Mutating a minibinder against a bacterial DUF2271 protein

The surface in question belongs to a bacterial DUF2271 domain-containing protein and is formed by a helical stretch, neighboring strands and nearby loops. The binder is a helical miniprotein of 75 residues. Nothing here was measured: every structure and every effect on binding comes from computational prediction.

Target sequence: MKLSALVLATTLASAVTHAAQLEITLNQPALDVQPYHRPYIAVWVEDSERNAVATIALWKQLEEGDKWLKDLRQYWRKIGRNAGSEVDAVTGATRRPGDHLLQWDGTDSQGKPLPAGEYLLNIEASREEGGRDYHRVAFKLGQQGQMNLPAKVELGPIQISIK

Starting binder sequence: MEEENKKILEDFEKFWNKEISLYDYLDKVNESLSDEAWELAVDFLEAGGDEGLVSEEQREKFHEKFIEIYKKNYQ

Computed backbone of the complex, before any changes:
Amino acid sequence: MKLSALVLATTLASAVTHAAQLEITLNQPALDVQPYHRPYIAVWVEDSERNAVATIALWKQLEEGDKWLKDLRQYWRKIGRNAGSEVDAVTGATRRPGDHLLQWDGTDSQGKPLPAGEYLLNIEASREEGGRDYHRVAFKLGQQGQMNLPAKVELGPIQISIK
Amino acid sequence: MEEENKKILEDFEKFWNKEISLYDYLDKVNESLSDEAWELAVDFLEAGGDEGLVSEEQREKFHEKFIEIYKKNYQ
Repeated sequence: MKLSALVLATTLASAVTHAAQLEITLNQPALDVQPYHRPYIAVWVEDSERNAVATIALWKQLEEGDKWLKDLRQYWRKIGRNAGSEVDAVTGATRRPGDHLLQWDGTDSQGKPLPAGEYLLNIEASREEGGRDYHRVAFKLGQQGQMNLPAKVELGPIQISIK
Repeated sequence: MEEENKKILEDFEKFWNKEISLYDYLDKVNESLSDEAWELAVDFLEAGGDEGLVSEEQREKFHEKFIEIYKKNYQ
């Protein structure tokens, strides 16, 4: 009798295909402005042809529905104007200033693992009566690495670990 | 519509002449700009086009490519 053991402990496939493939520490700076509104923030992945393949997070004023989503200009064009309920699982309220951890398991909007290869990580912020910031950065899914994005105004320093 | 395209180009020239930022221009045309022109503008913006972080040559190439794409949309 061989192999009953080899099987199940290593696959993770049925319960978890991968642990986190990206970890993102996103700094949202405290801004000394009045009135202060928390920014909308969207984080999503595109393939190398710039087609959207996954939303990692969308932080919005939940009581406003989709009213201000167009202010996330890149997100709106790529995903938001055509998105259905599939983004609900990653949609949440705006956040207070501070460091925020985001994790992505490497699956597309349908929950299917994406193949290893080159992708674009997008991070966008827009604050009512405030500024806008945007990053688009290439990464290789399936190859460990680290990237640091510089602070802007609405987005502080961002650390990205590719697992 | 021909008038919409004319407005798109008129507003682009306002950006080019530094009357508005590229960021502000993109807000105006978010729903109307073609995807090809949009991606070109986003690339220029990410390179620091509004912050003066691009060379004069890069700025002129952006302008040429943008207009060329828009000529195709008129044809």

Each trial makes one mutation in the running best and is judged against it. Mutations are always in the binder, and target residues are identified as such.

Problem. The starting design has no reliable modelled placement on the target, so L26, in binder helix 2, has no known partner. Judge the L26P variant: does predicted binding drop?

Solution. No, it holds about steady, and the starting design remains the running best. The variant cannot be placed reliably either. Proline usually disturbs a helix, but with no defined interface to damage, this result says little about what the position tolerates.

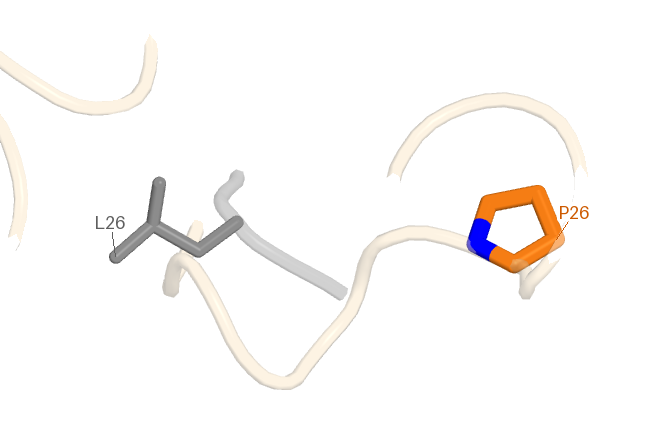
L26P with the designs superimposed, the old side chain gray and the new one orange; target residues, blue in these close-ups, are too distant to appear. Only one of the repeated predictions is pictured each time, with dashes for its possible hydrogen bonds; the description keeps to bonds found in a majority of the models.

Problem. D35, in binder helix 3, likewise has no established contacts. Can you tell whether D35N damages the modelled interface?

Solution. No damage is predicted, and no gain. Removing the charge leaves the placement just as uncertain, so the mutation is not kept.

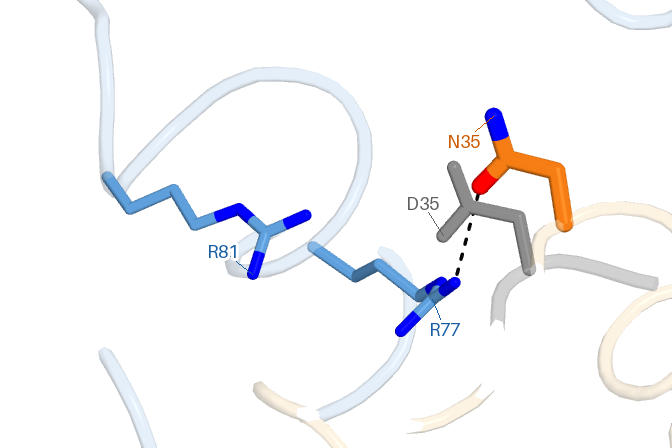
D35N beside target R77 and R81.

Problem. E31 sits in a binder loop, with no partner yet assigned. If we introduce E31Q, should we expect the binder to improve?

Solution. No, expect a decline. Neither version docks convincingly, so contacts cannot explain it. Losing a negative charge may weaken attraction to a positive part of the target.

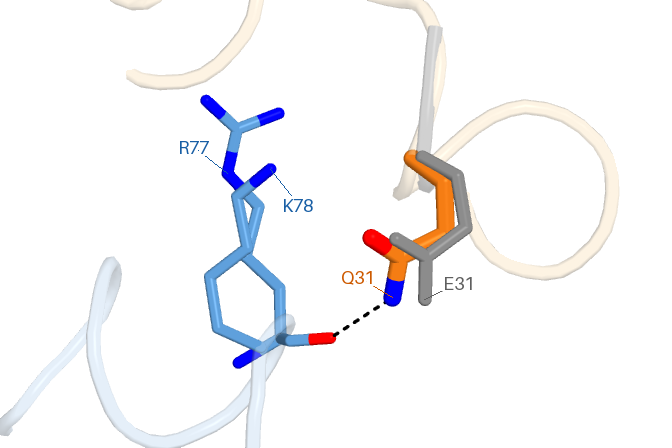
E31Q, with the designs superimposed, near target R77 and K78.

Problem. Binder E46, in helix 3, also lacks defined contacts. Suppose your budget covers only variants predicted to improve binding. Does E46N qualify?

Solution. It qualifies; predicted binding goes up, and this becomes the running best. A credible complex now appears, with N46 resting against target R136 and hydrogen bonding to its backbone. A short, neutral amide seems well suited to meeting the backbone of this strand.

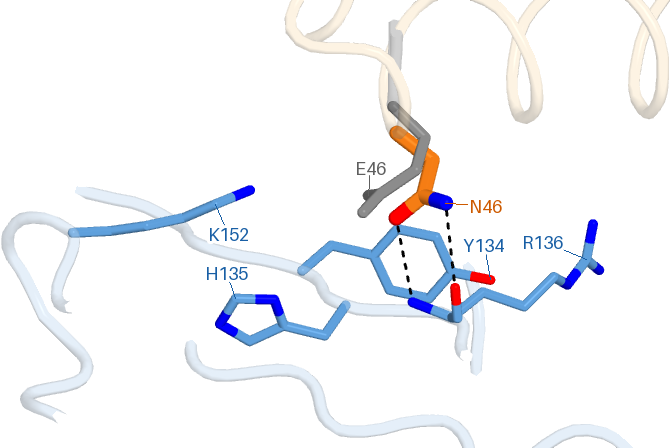
E46N among target Y134, H135, R136 and K152.

Problem. D27, in binder helix 2, lies against target R73 and forms a salt bridge with it. Judge D27S: does computed binding drop?

Solution. Yes, it drops, and the binder no longer docks reliably. Serine is shorter and uncharged, so it cannot replace the salt bridge, which probably helps hold helix 2 in place.

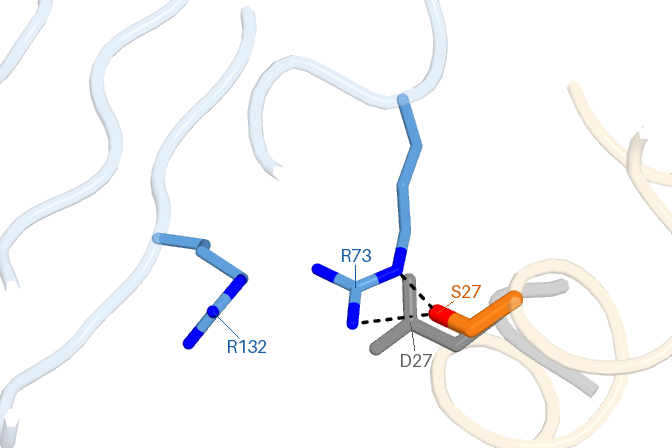
D27S near target R73 and R132.

Problem. Binder loop residue N30 hydrogen bonds through its backbone to target R77. Is N30M predicted to damage the interface?

Solution. No, binding likely holds, and the running best is unchanged. Methionine keeps the backbone bond and adds packing against target R73 and W76. Extra nonpolar contact alone apparently buys little here.

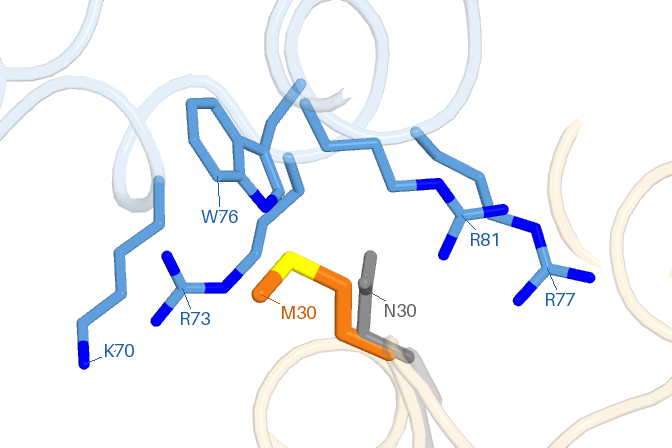
N30M with target K70, R73, W76, R77 and R81.

Problem. Binder N30 still offers only its backbone bond to target R77. If we introduce N30Q, should we expect improvement?

Solution. Yes, a large improvement is expected, and N30Q is carried forward. Glutamine keeps the backbone bond while both packing against and hydrogen bonding to target R73. Binder L45 and N46 also settle against target Y134, though binder D27 loses its packing on R73. Since methionine reaches R73 without benefit, the useful feature is probably length combined with a polar tip.

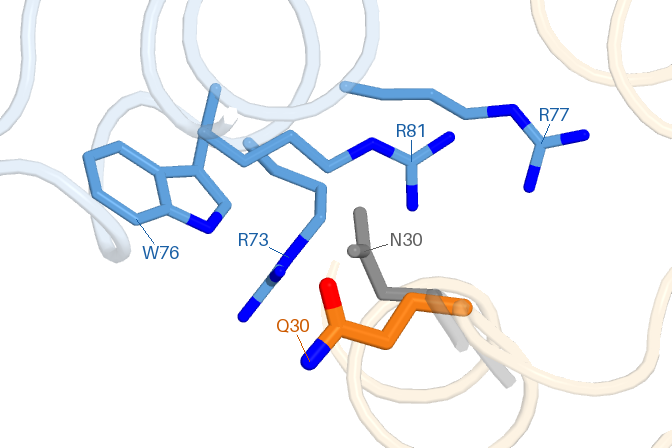
N30Q with target R73, W76, R77 and R81.

Problem. Binder N46 now touches target Y134 and R136 and hydrogen bonds to the R136 backbone. If only predicted gains earn a place in the budget, does N46Q qualify?

Solution. It doesn't; predicted binding falls sharply, and the docking becomes uncertain. Glutamine has the same amide, one carbon farther out. It and the original glutamate both fare worse than asparagine, suggesting that this site needs the shorter reach.

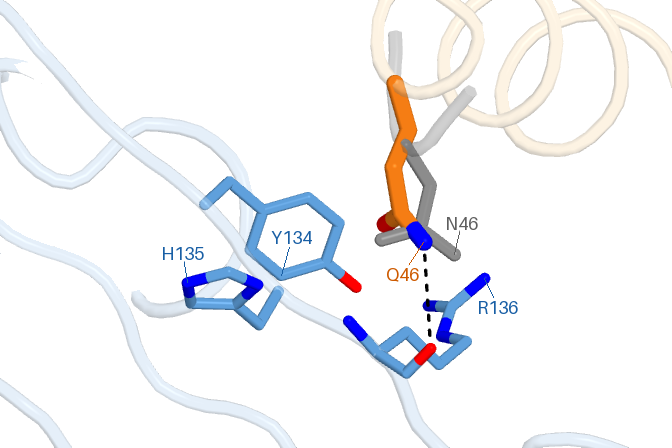
N46Q beside target Y134, H135 and R136.

Problem. In the running best, binder L26 only grazes target R73 and Q74. Judge L26E: does modelled binding drop?

Solution. Yes, it drops steeply. E26 packs on target R73 and forms salt bridges with R73 and R132, and the backbone of binder Y23 gains a bond to R73. However, Y23 loses its hydrogen bond to target E124, and binder D24 and D27 lose their salt bridges to R132. The new charge seems to compete with a better existing arrangement.

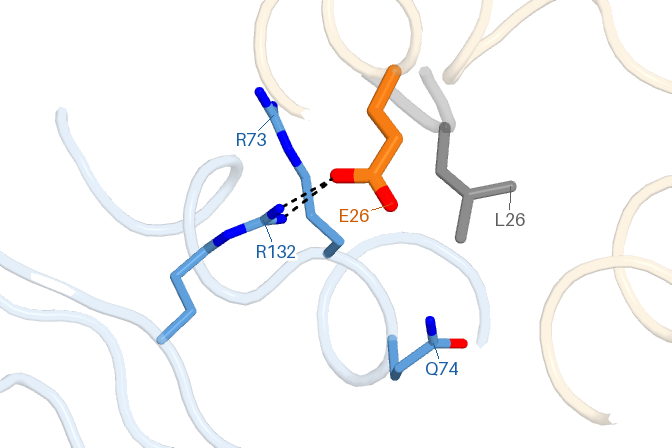
L26E near target R73, Q74 and R132.

Problem. Binder loop residue E51 lies close to target D133, which is also negative. Would you expect E51Q to damage the interface?

Solution. No, predicted binding holds without improving, so E51 stays. Q51 merely brushes target D133 and K152. The repulsion it removes is probably weak, perhaps because water screens it at the rim of the interface.

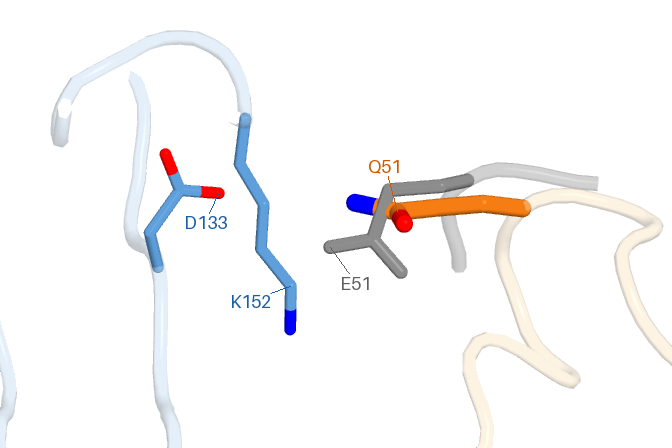
E51Q near target D133 and K152.

Problem. E39, in binder helix 3, rests on target R50 and forms salt bridges with target R50, K78 and R136. Should we expect E39W to improve the binder?

Solution. No, expect a large decline, with no dependable placement left. Tryptophan can stack against arginine, but it is bulky and uncharged, and likely cannot substitute for a carboxylate within this positive cluster.

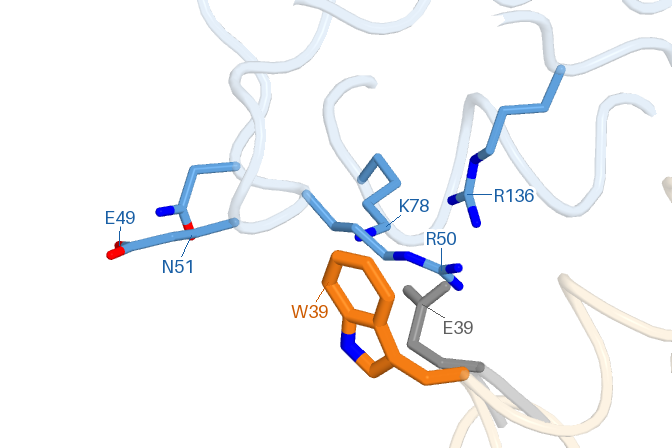
E39W, with the designs superimposed, among target E49, R50, N51, K78 and R136.

Problem. Return to binder L26 and its faint contact with target R73 and Q74. Does L26T earn a place in a budget reserved for predicted improvements?

Solution. It doesn't; predicted binding goes far down. T26 hydrogen bonds to target R73 and the binder shifts. Binder Y23 trades target E124 and R132 for D71 and the bond from its own backbone to R73, while binder D27 picks up target K70 and binder D24 loses R132. Both polar replacements engage R73 and upset their neighbors, so leucine may help by leaving that network undisturbed. The neutral proline result comes from a design without a defined interface and does not test this.

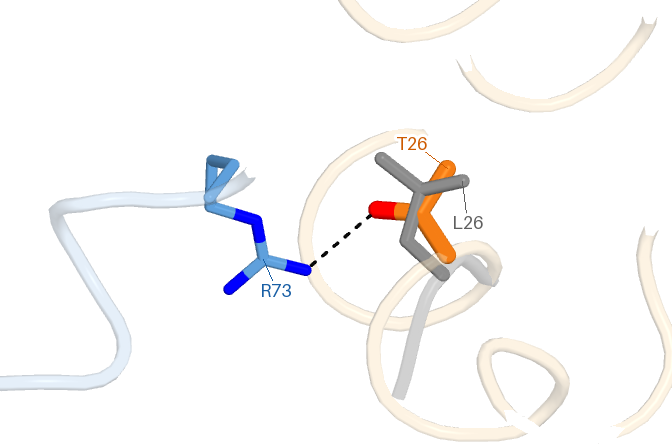
L26T, with the designs superimposed, beside target R73.

Problem. Binder E39 retains its salt bridges to target R50, K78 and R136. Judge E39V: does predicted binding drop?

Solution. Yes, it drops greatly, and again the complex becomes uncertain. A small nonpolar residue fares like a large one, which points to the lost charge more than to crowding.

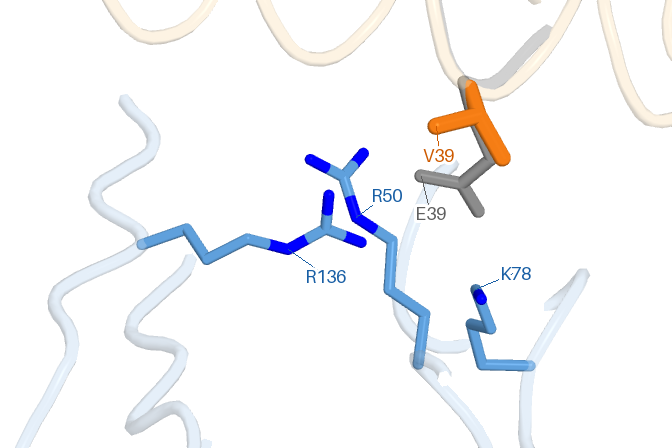
E39V, with the designs superimposed, near target R50, K78 and R136.

Problem. Y23, in binder helix 2, packs against target R73 and R132 and hydrogen bonds to target E124. Can you tell whether Y23E damages the modelled interface?

Solution. Yes, binding likely suffers badly. E23 forms a salt bridge with target R73, and binder L26 and Q30 gain contacts nearby. But binder D24 loses target R132, L45 loses target Y134, and N46 loses its bond to the target R136 backbone. Tyrosine probably fits because its ring supports the arginines while its hydroxyl serves E124, which a glutamate would repel.

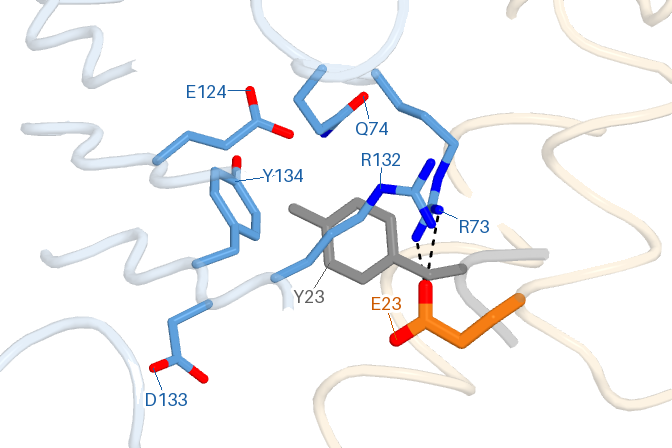
Y23E with target R73, Q74, E124, R132, D133 and Y134.

Problem. L45, in binder helix 3, packs against target Y134. If we introduce L45F, should we expect improvement?

Solution. No, expect a steep decline. The variant finds no trustworthy position on the target. Pairing aromatic rings can be favorable, but phenylalanine may be too large or rigid for this space.

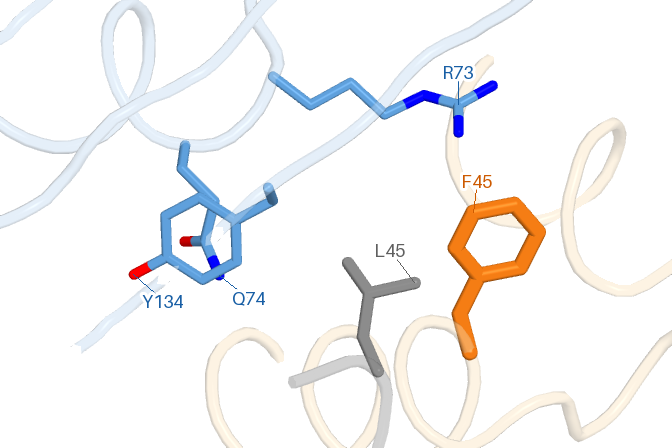
L45F near target R73, Q74 and Y134.

Problem. V42, one turn earlier in binder helix 3, also packs against target Y134. With funds only for predicted gains, does V42S qualify?

Solution. It qualifies; predicted binding rises, giving a new running best. S42 hydrogen bonds to target Q74. Binder L45 leaves target Y134, and the backbones of binder L45 and N46 bond to target K152. Binder E39 also comes near the like-charged target E46, evidently a tolerable cost. A small hydroxyl side chain may both satisfy Q74 and let the helix settle more favorably.

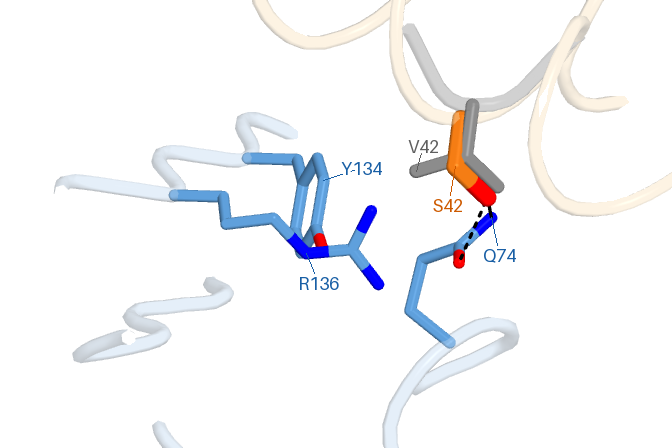
V42S with target Q74, Y134 and R136.

Problem. Binder loop residue L33 hydrogen bonds to target R77 through its backbone. Judge L33Y: does computed binding drop?

Solution. Yes, it drops. The backbone bond survives, but the ring adds no target contact. Farther off, binder L45 returns to target Y134, L45 and N46 lose their bonds to target K152, and N46 leaves target H135. The larger side chain may nudge helix 3, though the local contacts do not show how.

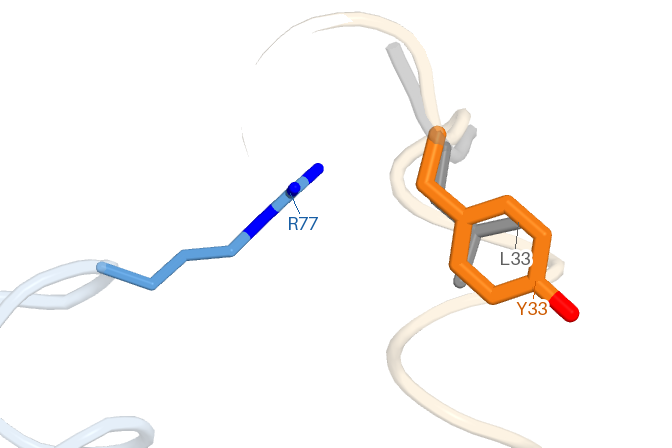
L33Y beside target R77.

Problem. In the running best, binder D35 forms a salt bridge with target R77. Is D35N predicted to damage the interface in this setting?

Solution. No, binding likely holds, and D35 is retained. Asparagine replaces the salt bridge with a hydrogen bond to the same arginine. A polar partner seems sufficient here, in contrast to the apparent need for charge at binder position 39.

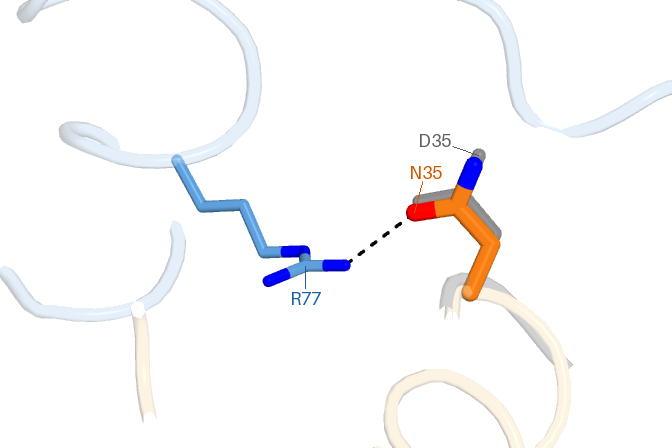
D35N beside target R77.

Problem. Binder L45 now packs against target Q74, and its backbone bonds to target K152. Should we expect L45T to improve the binder?

Solution. No, expect a large decline. T45 keeps no consistent contact with the target. Binder Y23 also loses its bond to target E124, binder D24 its salt bridge to target R132, and binder W38 its bond to target Q74. With phenylalanine also unfavorable, leucine's intermediate size and nonpolar shape probably help seat the whole binder.

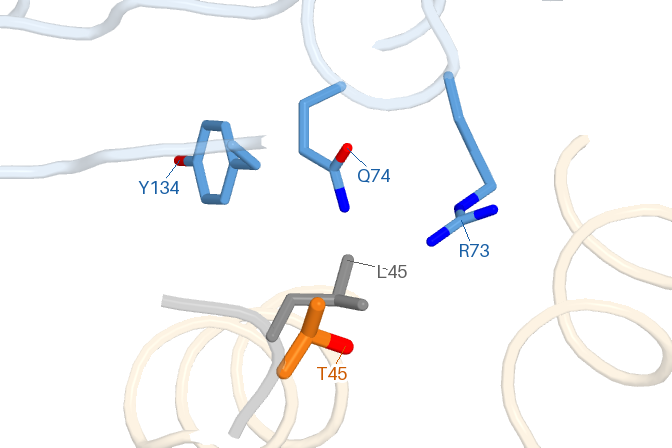
L45T near target R73, Q74 and Y134.

The best design overall combines E46N, N30Q and V42S. Its predicted binding is far better than that of the start, and its interface is modelled with confidence.

Final binder sequence: MEEENKKILEDFEKFWNKEISLYDYLDKVQESLSDEAWELASDFLNAGGDEGLVSEEQREKFHEKFIEIYKKNYQ

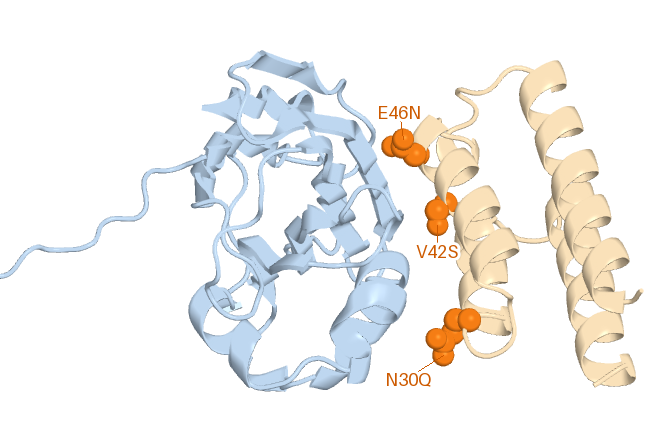
The final complex, with the target pale blue, the binder pale orange and the side chains that differ from the start shown as orange spheres.

On this arginine-rich surface, the predictions favor well-placed acidic residues: binder D27 facing target R73 and R132, and binder E39 facing target R50, K78 and R136. Binder D24, E31 and D43 add salt bridges to target R132, R81 and the R50/R136 pair, respectively. Charge matters less at binder positions 35 and 51. Binder Y23 supplies a ring and hydroxyl for target R73, R132 and E124, while binder W38, never mutated, lies across target R73, Q74 and R77.

The predictions also favor polar side chains of the proper length: glutamine at binder position 30 against target R73, serine at 42 for target Q74, and asparagine at 46 for the target R136 backbone. Leucine is preferred at binder positions 26, 33 and 45. The changes to avoid are removing the charge at 27 or 39, lengthening 46, enlarging 33, making 45 either aromatic or small and polar, and adding contacts to target R73 from 23 or 26 at the expense of the network around target E124 and R132.